The target, a cupin domain-containing protein from unclassified Alphaproteobacteria, poses a problem of mixed chemistry. Its binding site is mostly a face of β-strands, where hydrophobic side chains lie among polar and charged ones. A binder must cover the oily patches without burying polar groups that have no partner.

Target sequence: MKGVKDSSGLYEVERRAYHAARPGFRIAELQISPTQKVPWHYHTNVHDTFYVVTGAIRIFLQGPKEEVRLTAGQTYSVPPKRPHLVTNAGDASAVFLVLQGIGEYDFVPLADARTGERGRKNSDVKKSL

Starting minibinder, 92 residues: QRLTERERERERERIRKQMREFIREVVSVARSVSERYKKKAGNKGMTKKARRSLRRRMRKLRRDLHRTYTKHNGLDDDDEEEEEEEEEEEEQ

Predicted structure:
């Protein structure tokens, strides 16, 4: 399945700005609330490098499983084809850059991310609360 | 052997050019965005200490990105030395 070229309809953020978007690389600025996240996804061709401007984020990765916390001024680079999820790690809005290159951009959501409702259904089944 | 080496050198140079362009623009954007979010009371801009701290963060970001793409593309460390000399000249 081909990924999508525009992820803006797949998740909500407080603010999104593109400082560059051309063949070979993109520079995006995201602001997320404490409850917003970039859902599970990967990119086919590009590294996804995160640089935190304010606040804190946490990145969950697979292949292998990893969890990384970043605060202002810190970076982390996710290679192509490695699934990851980005969440706010604090109680205030987080602002970060997503540096996407070098190569052709896409956004490949994992199946659960596209439906968005799988997490609630699983919680009901487990009845752990 | 010689043909593959010429082709590899051309590709390495293409990659270096792409890296330089990307990294230069990233650092410019990161500085601009950081300044927006670090605005101080009084609207006089940043203190000397804040500007120095931001410059250090931008140098670190540049190094981190360069290392990331150099490592993943198998480039030589010698190219990094030339770039450092150019940066020092800008500071003077």
């Amino acid at each position: 399945m081909k990924g999508v070229k525009d992820s803006s309809g797949l998740y909500e953020v407080e603010r999104r700005a593109y400082h560059a978007a051309r063949p070979g690389f993109r520079i995006a600025e995201l602001q997320i609330s404490p409850t917003q996240k970039v859902p599970w996804h990967y990119h086919t061709n590009v590294h996804d490098t995160f640089y935190v401007v304010t606040g804190a984020i946490r990145i969950f990765l697979q292949g292998p499983k990893e969890e990384v916390r970043l605060t202002a001024g810190q970076t982390y680079s996710v290679p192509p084809k490695r699934p990851h999820l980005v969440t706010n790690a604090g109680d205030a809005s987080a602002v970060f850059l997503v540096l996407q290159g070098i190569g052709e951009y896409d956004f490949v959501p994992l199946a659960d991310a596209r439906t968005g409702e799988r997490g609630r259904k699983n919680s009901d089944v487990k009845k752990s609360l | 052997q010689r043909l593959t080496e010429r082709e590899r050198e051309r590709e390495r140079e293409r990659i270096r050019k792409q890296m330089r362009e990307f990294i230069r623009e990233v650092v410019s954007v990161a500085r601009s965005v950081s300044e927006r979010y670090k605005k101080k009371a009084g609207n006089k801009g940043m203190t000397k200490k804040a500007r120095r701290s931001l410059r250090r963060r931008m140098r670190k970001l540049r190094r981190d990105l360069h290392r990331t793409y150099t490592k993943h593309n198998g480039l030589d460390d010698d190219d990094e030395e030339e770039e450092e000399e150019e940066e020092e000249e800008e500071e003077q």

All structures and binding outcomes described here are computed, not measured.

The starting design lays two helices across the site. On the first, binder Phe22, Val26 and Val29 cover a patch formed by target Phe25, Ile27 and Leu99, while binder Val33 and Tyr37 lie against target Val53. On the second, binder Met58 and Leu61 meet target Tyr51, and binder Tyr69 reaches target Ile102 in a loop. Each variant is made from the running best, initially this design, and compared with it.

## Variant 1: Glu25

Mutating Glu25 to Asp leaves predicted binding about the same. On the first helix, glutamate forms a salt bridge with target Arg22 and rests against target Phe25 and Ile27. The shorter aspartate keeps only the salt bridge, which suggests that the lost packing contributes little. The mutation is not kept.

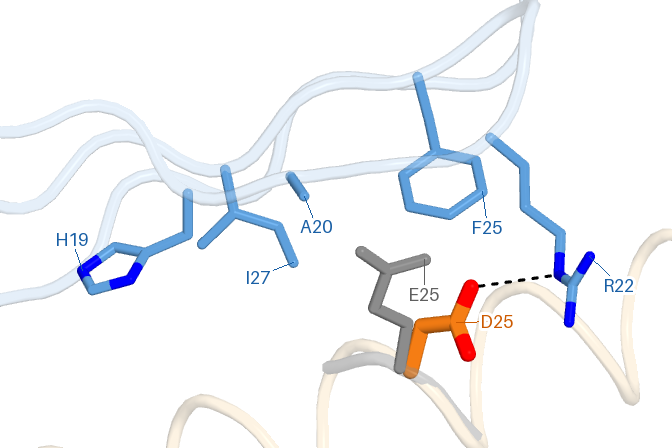
Glu25 to Asp, with the old side chain gray, the new one orange, and target residues including Arg22, Phe25 and Ile27 blue. Only one of the repeated predictions is pictured each time, with dashes for its possible hydrogen bonds; the text follows the consensus of the predictions, so the two can differ.

## Variant 2: Ala30

Ala30 to Asp is computed to be strongly unfavorable and is discarded. This first-helix alanine touches target Tyr51. Aspartate keeps that contact and adds a hydrogen bond to the tyrosine, while binder Asp64 loses its bond to target Thr75. The new bond probably cannot repay the cost of crowding a carboxylate into a place sheltered from water.

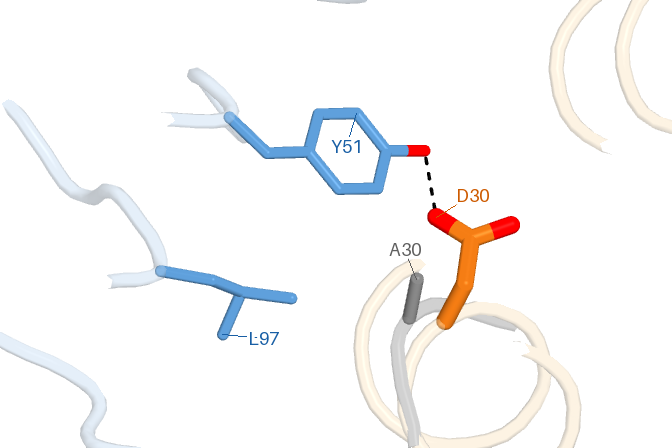
Ala30 to Asp beside target Tyr51 and Leu97.

## Variant 3: Ala30

Changing Ala30 to Phe gives a poorer predicted binder. The ring meets target Tyr51, as alanine does, and finds no other partner. Together, the two substitutions suggest that space is limited here and that charge carries an extra penalty. Alanine stays.

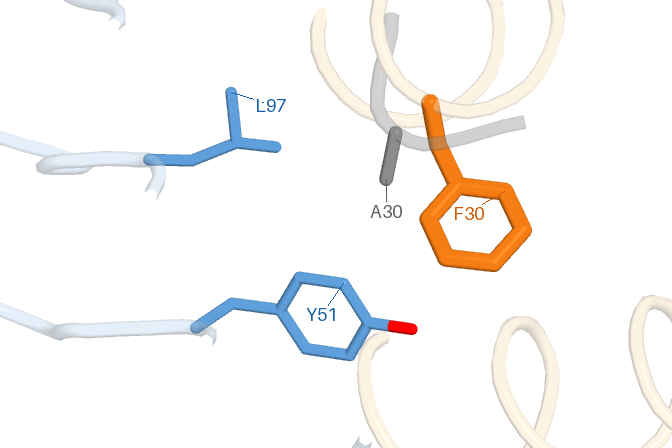
Ala30 to Phe beside target Tyr51 and Leu97.

## Variant 4: Val29 and Tyr37

Val29 to Phe with Tyr37 to Thr is predicted to impair binding severely. Both lie on the first helix. Phenylalanine retains valine's contacts with target His19 and Ile27. Tyrosine hydrogen-bonds to target Glu29 and covers target Val53, Thr54 and Val95, whereas threonine loses the bond and only grazes that patch. Lost reach is a plausible cause, but the added bulk at position 29 may share the blame. Neither mutation is kept.

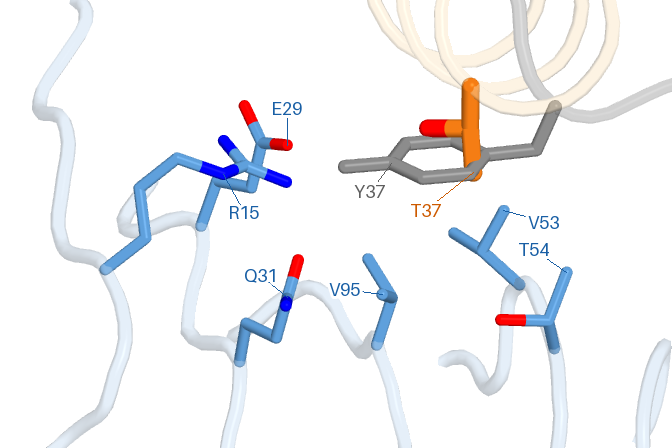
Tyr37 to Thr near target Glu29, Val53, Thr54 and Val95.

## Variant 5: Glu21 and Glu25

Combining Glu21 to Met with Glu25 to Gly is computed to be roughly neutral. Neither residue at first-helix position 21 engages the target steadily, and glycine gives up all the contacts of Glu25, including the salt bridge to target Arg22. That bridge appears dispensable, although new contacts, such as binder Val26 with target Phe25, may compensate. The running best is unchanged.

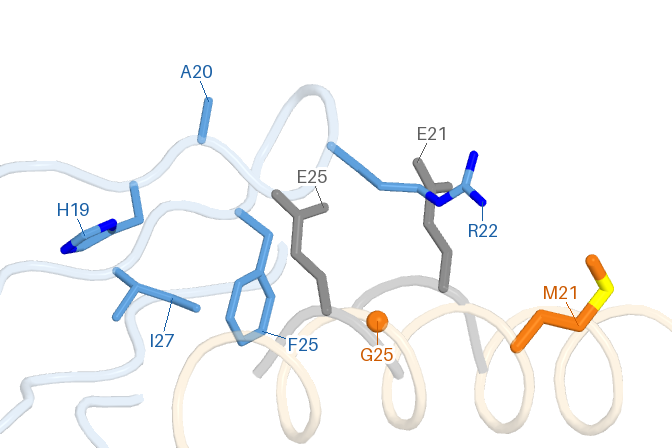
Glu25 to Gly and Glu21 to Met, with target Arg22, Phe25 and Ile27.

## Variant 6: Val29 and Tyr69

The variant carrying Val29 to Leu and Tyr69 to Ser is a poorer predicted binder and is set aside. Leucine keeps valine's partners and adds target Ala21. On the second helix, tyrosine lies against target His47, Gly101 and Ile102 and hydrogen-bonds to the Gly101 backbone, but serine makes no lasting contact. Releasing this edge of the site may explain the decline, though the two mutations cannot be separated.

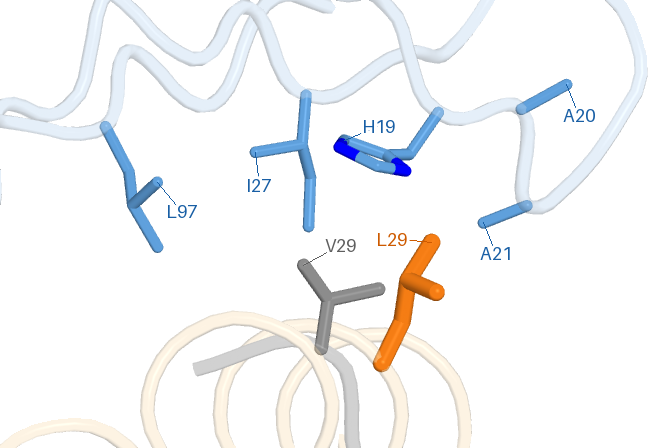
Val29 to Leu near target His19, Ala21 and Ile27.

## Variant 7: Glu21 and Thr68

Glu21 to Pro together with Thr68 to Ile is computed to be highly unfavorable. In the running best, Glu21 has no steady partner, and Thr68 on the second helix touches target His47. The variant cannot be placed reliably on the target, so its contacts offer no explanation. Proline lacks a backbone amide hydrogen and may disrupt the first helix, but an effect of isoleucine is not excluded. Both are dropped.

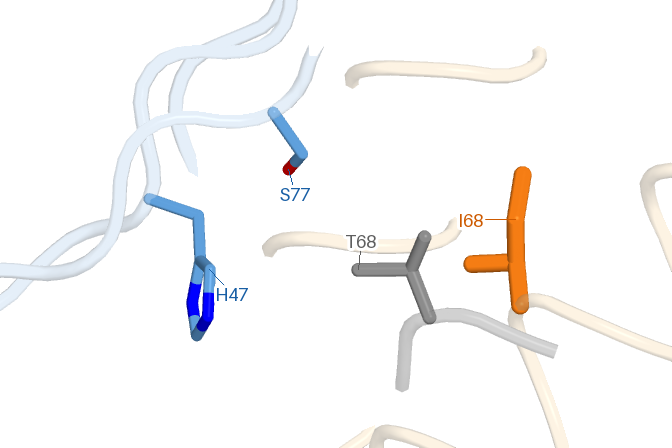
Thr68 to Ile near target His47 and Ser77, with the variant laid onto the earlier design's pose.

## Variant 8: Glu25 and Asn43

Predicted binding hardly changes with Glu25 to Met and Asn43 to Gly. Methionine preserves the packing against target Phe25 and Ile27 but cannot form the salt bridge. Position 43 lies in a binder loop and has no persistent target contact in either form. The charge at position 25 again seems optional, and the starting design remains the running best.

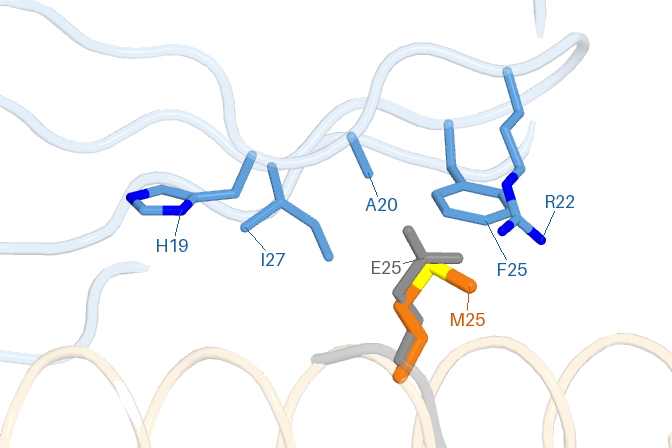
Glu25 to Met beside target Arg22, Phe25 and Ile27.

## Variant 9: Asp64

Asp64 to His is predicted to improve binding. From the second helix, aspartate hydrogen-bonds to target Thr75. Histidine instead rests against Thr75 and hydrogen-bonds to target Ser77. Its ring offers both a flat surface and polar nitrogens, a combination that probably suits these small hydroxyl-bearing residues. This variant becomes the running best, and His64 is carried forward.

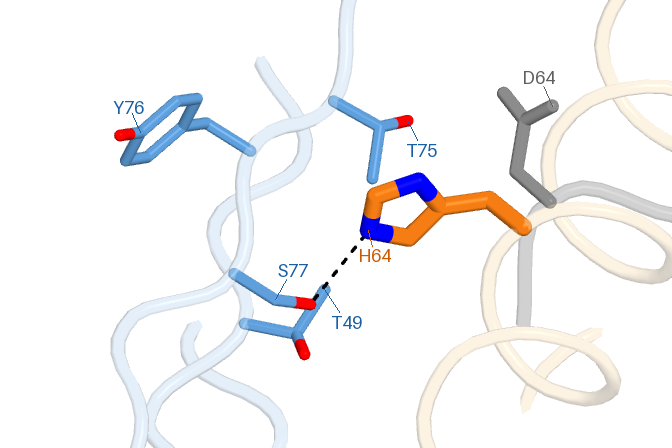
Asp64 to His with target Thr49, Thr75, Tyr76 and Ser77.

## Variant 10: Leu65

Mutating Leu65 to Tyr produces a much poorer predicted binder. This second-helix leucine spans target Thr49 and Leu99, while tyrosine touches only Thr49. The long, rigid ring and its hydroxyl probably fit badly into a space suited to an aliphatic side chain. Leucine is retained.

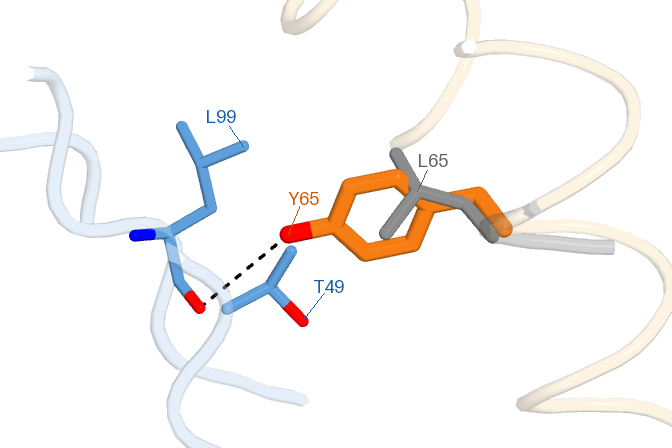
Leu65 to Tyr beside target Thr49 and Leu99.

## Variant 11: Glu25 and Arg36

Glu25 to Lys with Arg36 to Gln is computed to make little difference. Lysine keeps only the contact with target Phe25. Further along the first helix, arginine pairs with target Glu29 but also sits near the like charge of target Arg15, and glutamine engages neither. Removing an attraction and a repulsion together may roughly balance. Neither mutation is adopted.

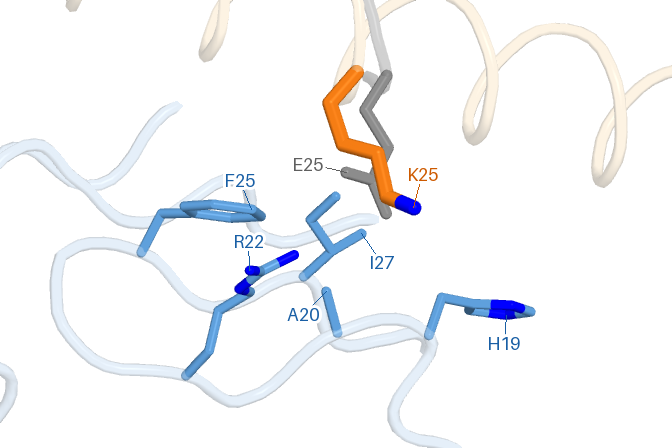
Glu25 to Lys near target Arg22, Phe25 and Ile27.

## Variant 12: Phe22 and Glu25

With Phe22 to Leu and Glu25 to Asp, the design is a comparable predicted binder. Leucine keeps the ring's contacts with target Phe25 and Ile102, loses target Ile27 and Leu99, and gains target Arg22. Aspartate again holds only the salt bridge. A smaller hydrophobic residue thus seems adequate at binder position 22, perhaps helped by new contacts from binder Val26 and Val33. The running best stands.

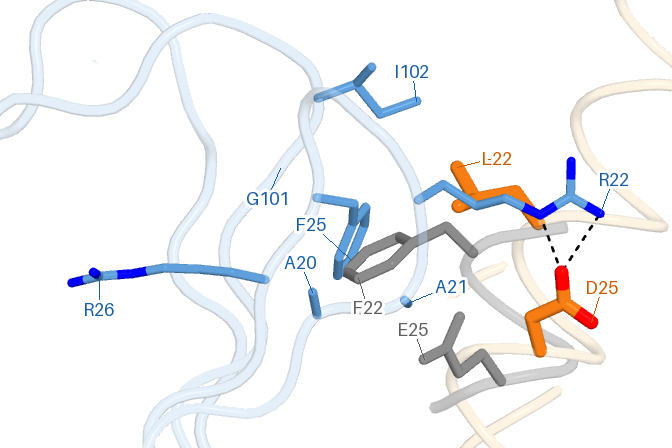
Phe22 to Leu and Glu25 to Asp, with target Arg22, Phe25 and Ile102.

## Variant 13: Arg57

Arg57 to Lys is computed to be essentially neutral and is not retained. Both side chains reach from the second helix to target Gly73, as might be expected of two long, flexible residues with the same charge.

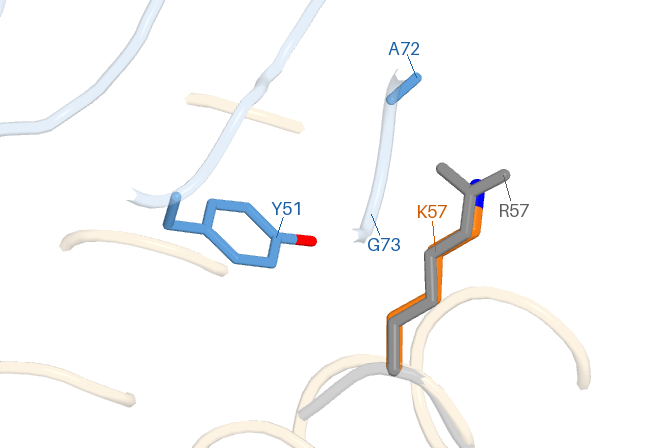
Arg57 to Lys near target Tyr51, Ala72 and Gly73.

## Variant 14: Glu25 and Tyr69

Pairing Glu25 to Asp with Tyr69 to Glu has no clear effect on predicted binding. Aspartate still meets target Arg22 and Phe25. Glutamate gives up tyrosine's contacts with target His47 and Gly101, but touches target Ile102 and hydrogen-bonds to its backbone. Serine in variant 6 makes no such contact, so reaching this edge may matter more than having an aromatic ring. The pair is not carried forward.

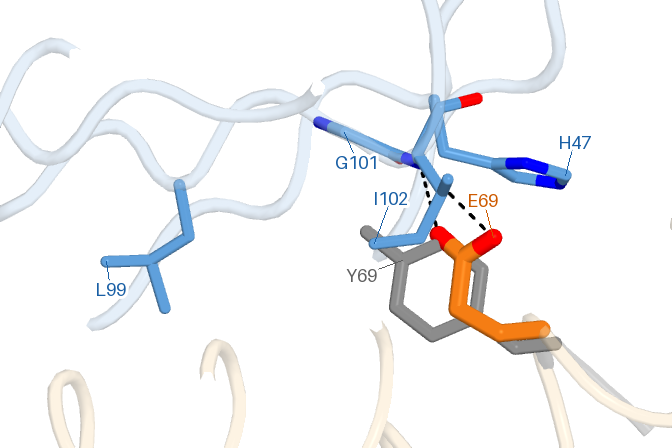
Tyr69 to Glu with target His47, Gly101 and Ile102.

## Variant 15: Val33 and Tyr69

Val33 to Asp plus Tyr69 to Val is predicted to impair binding greatly. On the first helix, Val33 lies against target Glu29 and Val53, but aspartate finds no stable partner. The whole binder shifts: position 69 now meets target Tyr51 and Val53, and binder Phe22 leaves target Phe25 and Ile102. Repulsion between aspartate and target Glu29 could drive the move, as could losing tyrosine's hold on the edge. Both mutations are rejected.

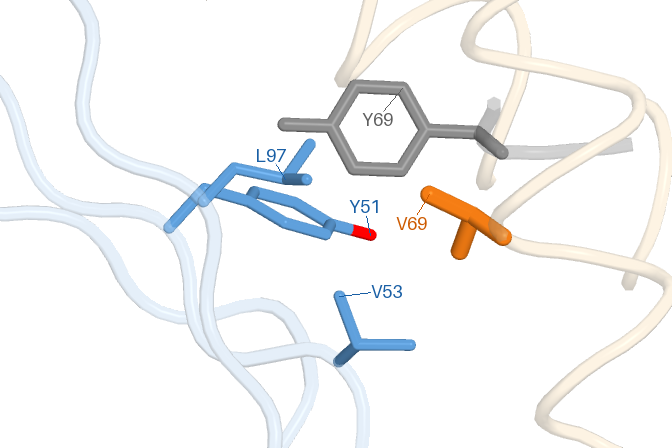
Tyr69 to Val near target Tyr51, Val53 and Leu97, with the old binder laid onto the new pose.

## Variant 16: Gln18 and Asn73

Gln18 to Leu with Asn73 to Tyr yields a better predicted binder. On the first helix, glutamine touches only target Ile102, whereas leucine also reaches target Phe25. On the second, asparagine has no steady partner, but tyrosine lies against Ile102 and hydrogen-bonds to its backbone. Binder Glu21 also gains a salt bridge with target Arg22. Fuller coverage of this hydrophobic edge probably helps, though neither mutation can be credited alone. Both join the running best.

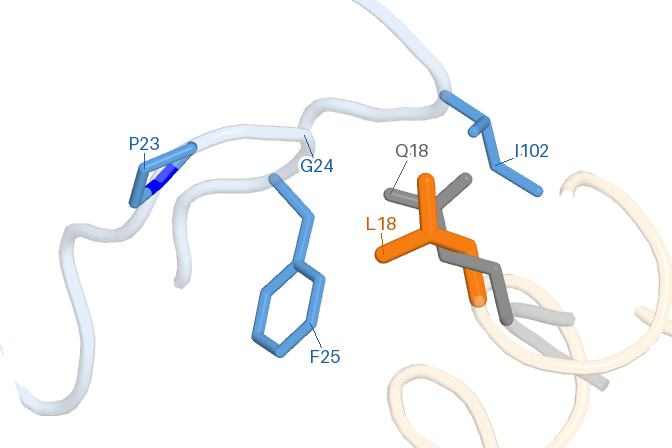
Gln18 to Leu near target Pro23, Gly24, Phe25 and Ile102.

## Variant 17: Asp78

Changing Asp78 to Glu leaves predicted binding much as it is. This binder loop residue keeps its charge and has no sustained contact with the target at either length. The mutation is not kept.

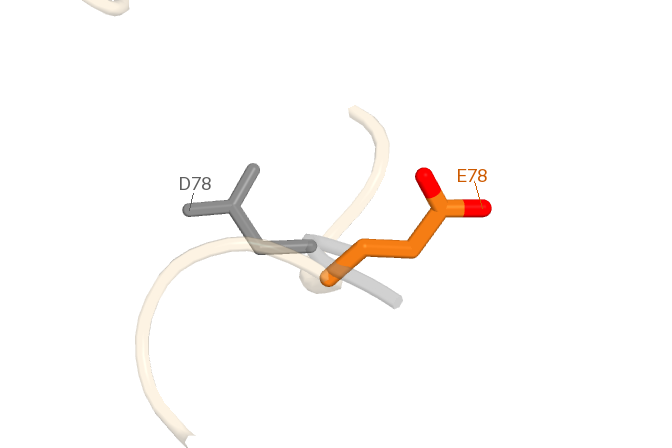
Asp78 to Glu, with no target residue close enough to be drawn.

## What the predictions favor

The best design overall is variant 16, a better predicted binder than the start, with a confidently modelled interface. It carries Gln18 to Leu, Asp64 to His and Asn73 to Tyr.

Final sequence: QRLTERERERERERIRKLMREFIREVVSVARSVSERYKKKAGNKGMTKKARRSLRRRMRKLRRHLHRTYTKHYGLDDDDEEEEEEEEEEEEQ

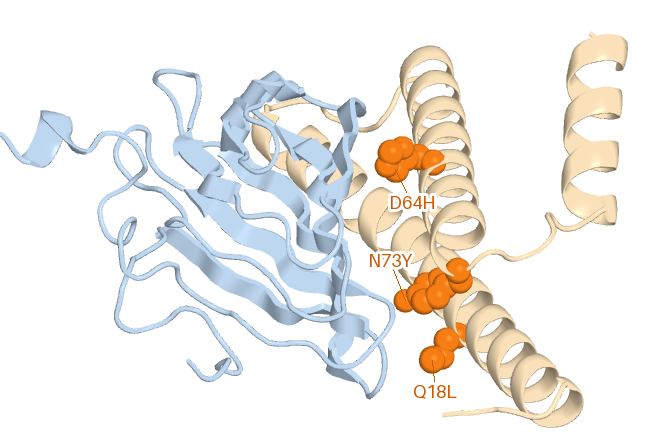
The final complex, with the target pale blue, the binder pale orange, and side chains that differ from the start as orange spheres.

The predictions favor a closely fitted hydrophobic center. Binder positions 22, 26 and 29 cover the region around target Ile27, with phenylalanine or leucine serving at 22, while binder Met58 and Leu61 cover target Tyr51. Single mutations support a small residue at binder position 30 and leucine over tyrosine at 65. Paired mutations suggest, less firmly, keeping valine at 29 and 33 and tyrosine at 37.

At the rim, the models favor side chains that both pack and hydrogen-bond: histidine at binder position 64 for target Thr75 and Ser77, and a residue at 69 long enough to reach the backbone of target Gly101 or Ile102. Binder Leu18 and Tyr73 are favored as a pair around that same edge. Binder position 25 accepts varied chemistry, and the salt bridges from 25 and 36 appear dispensable.

The predictions argue against charge or bulk at binder position 30 and a large polar ring at 65, and probably also against an acid at 33, short side chains at 37 and 69, and proline within the first helix.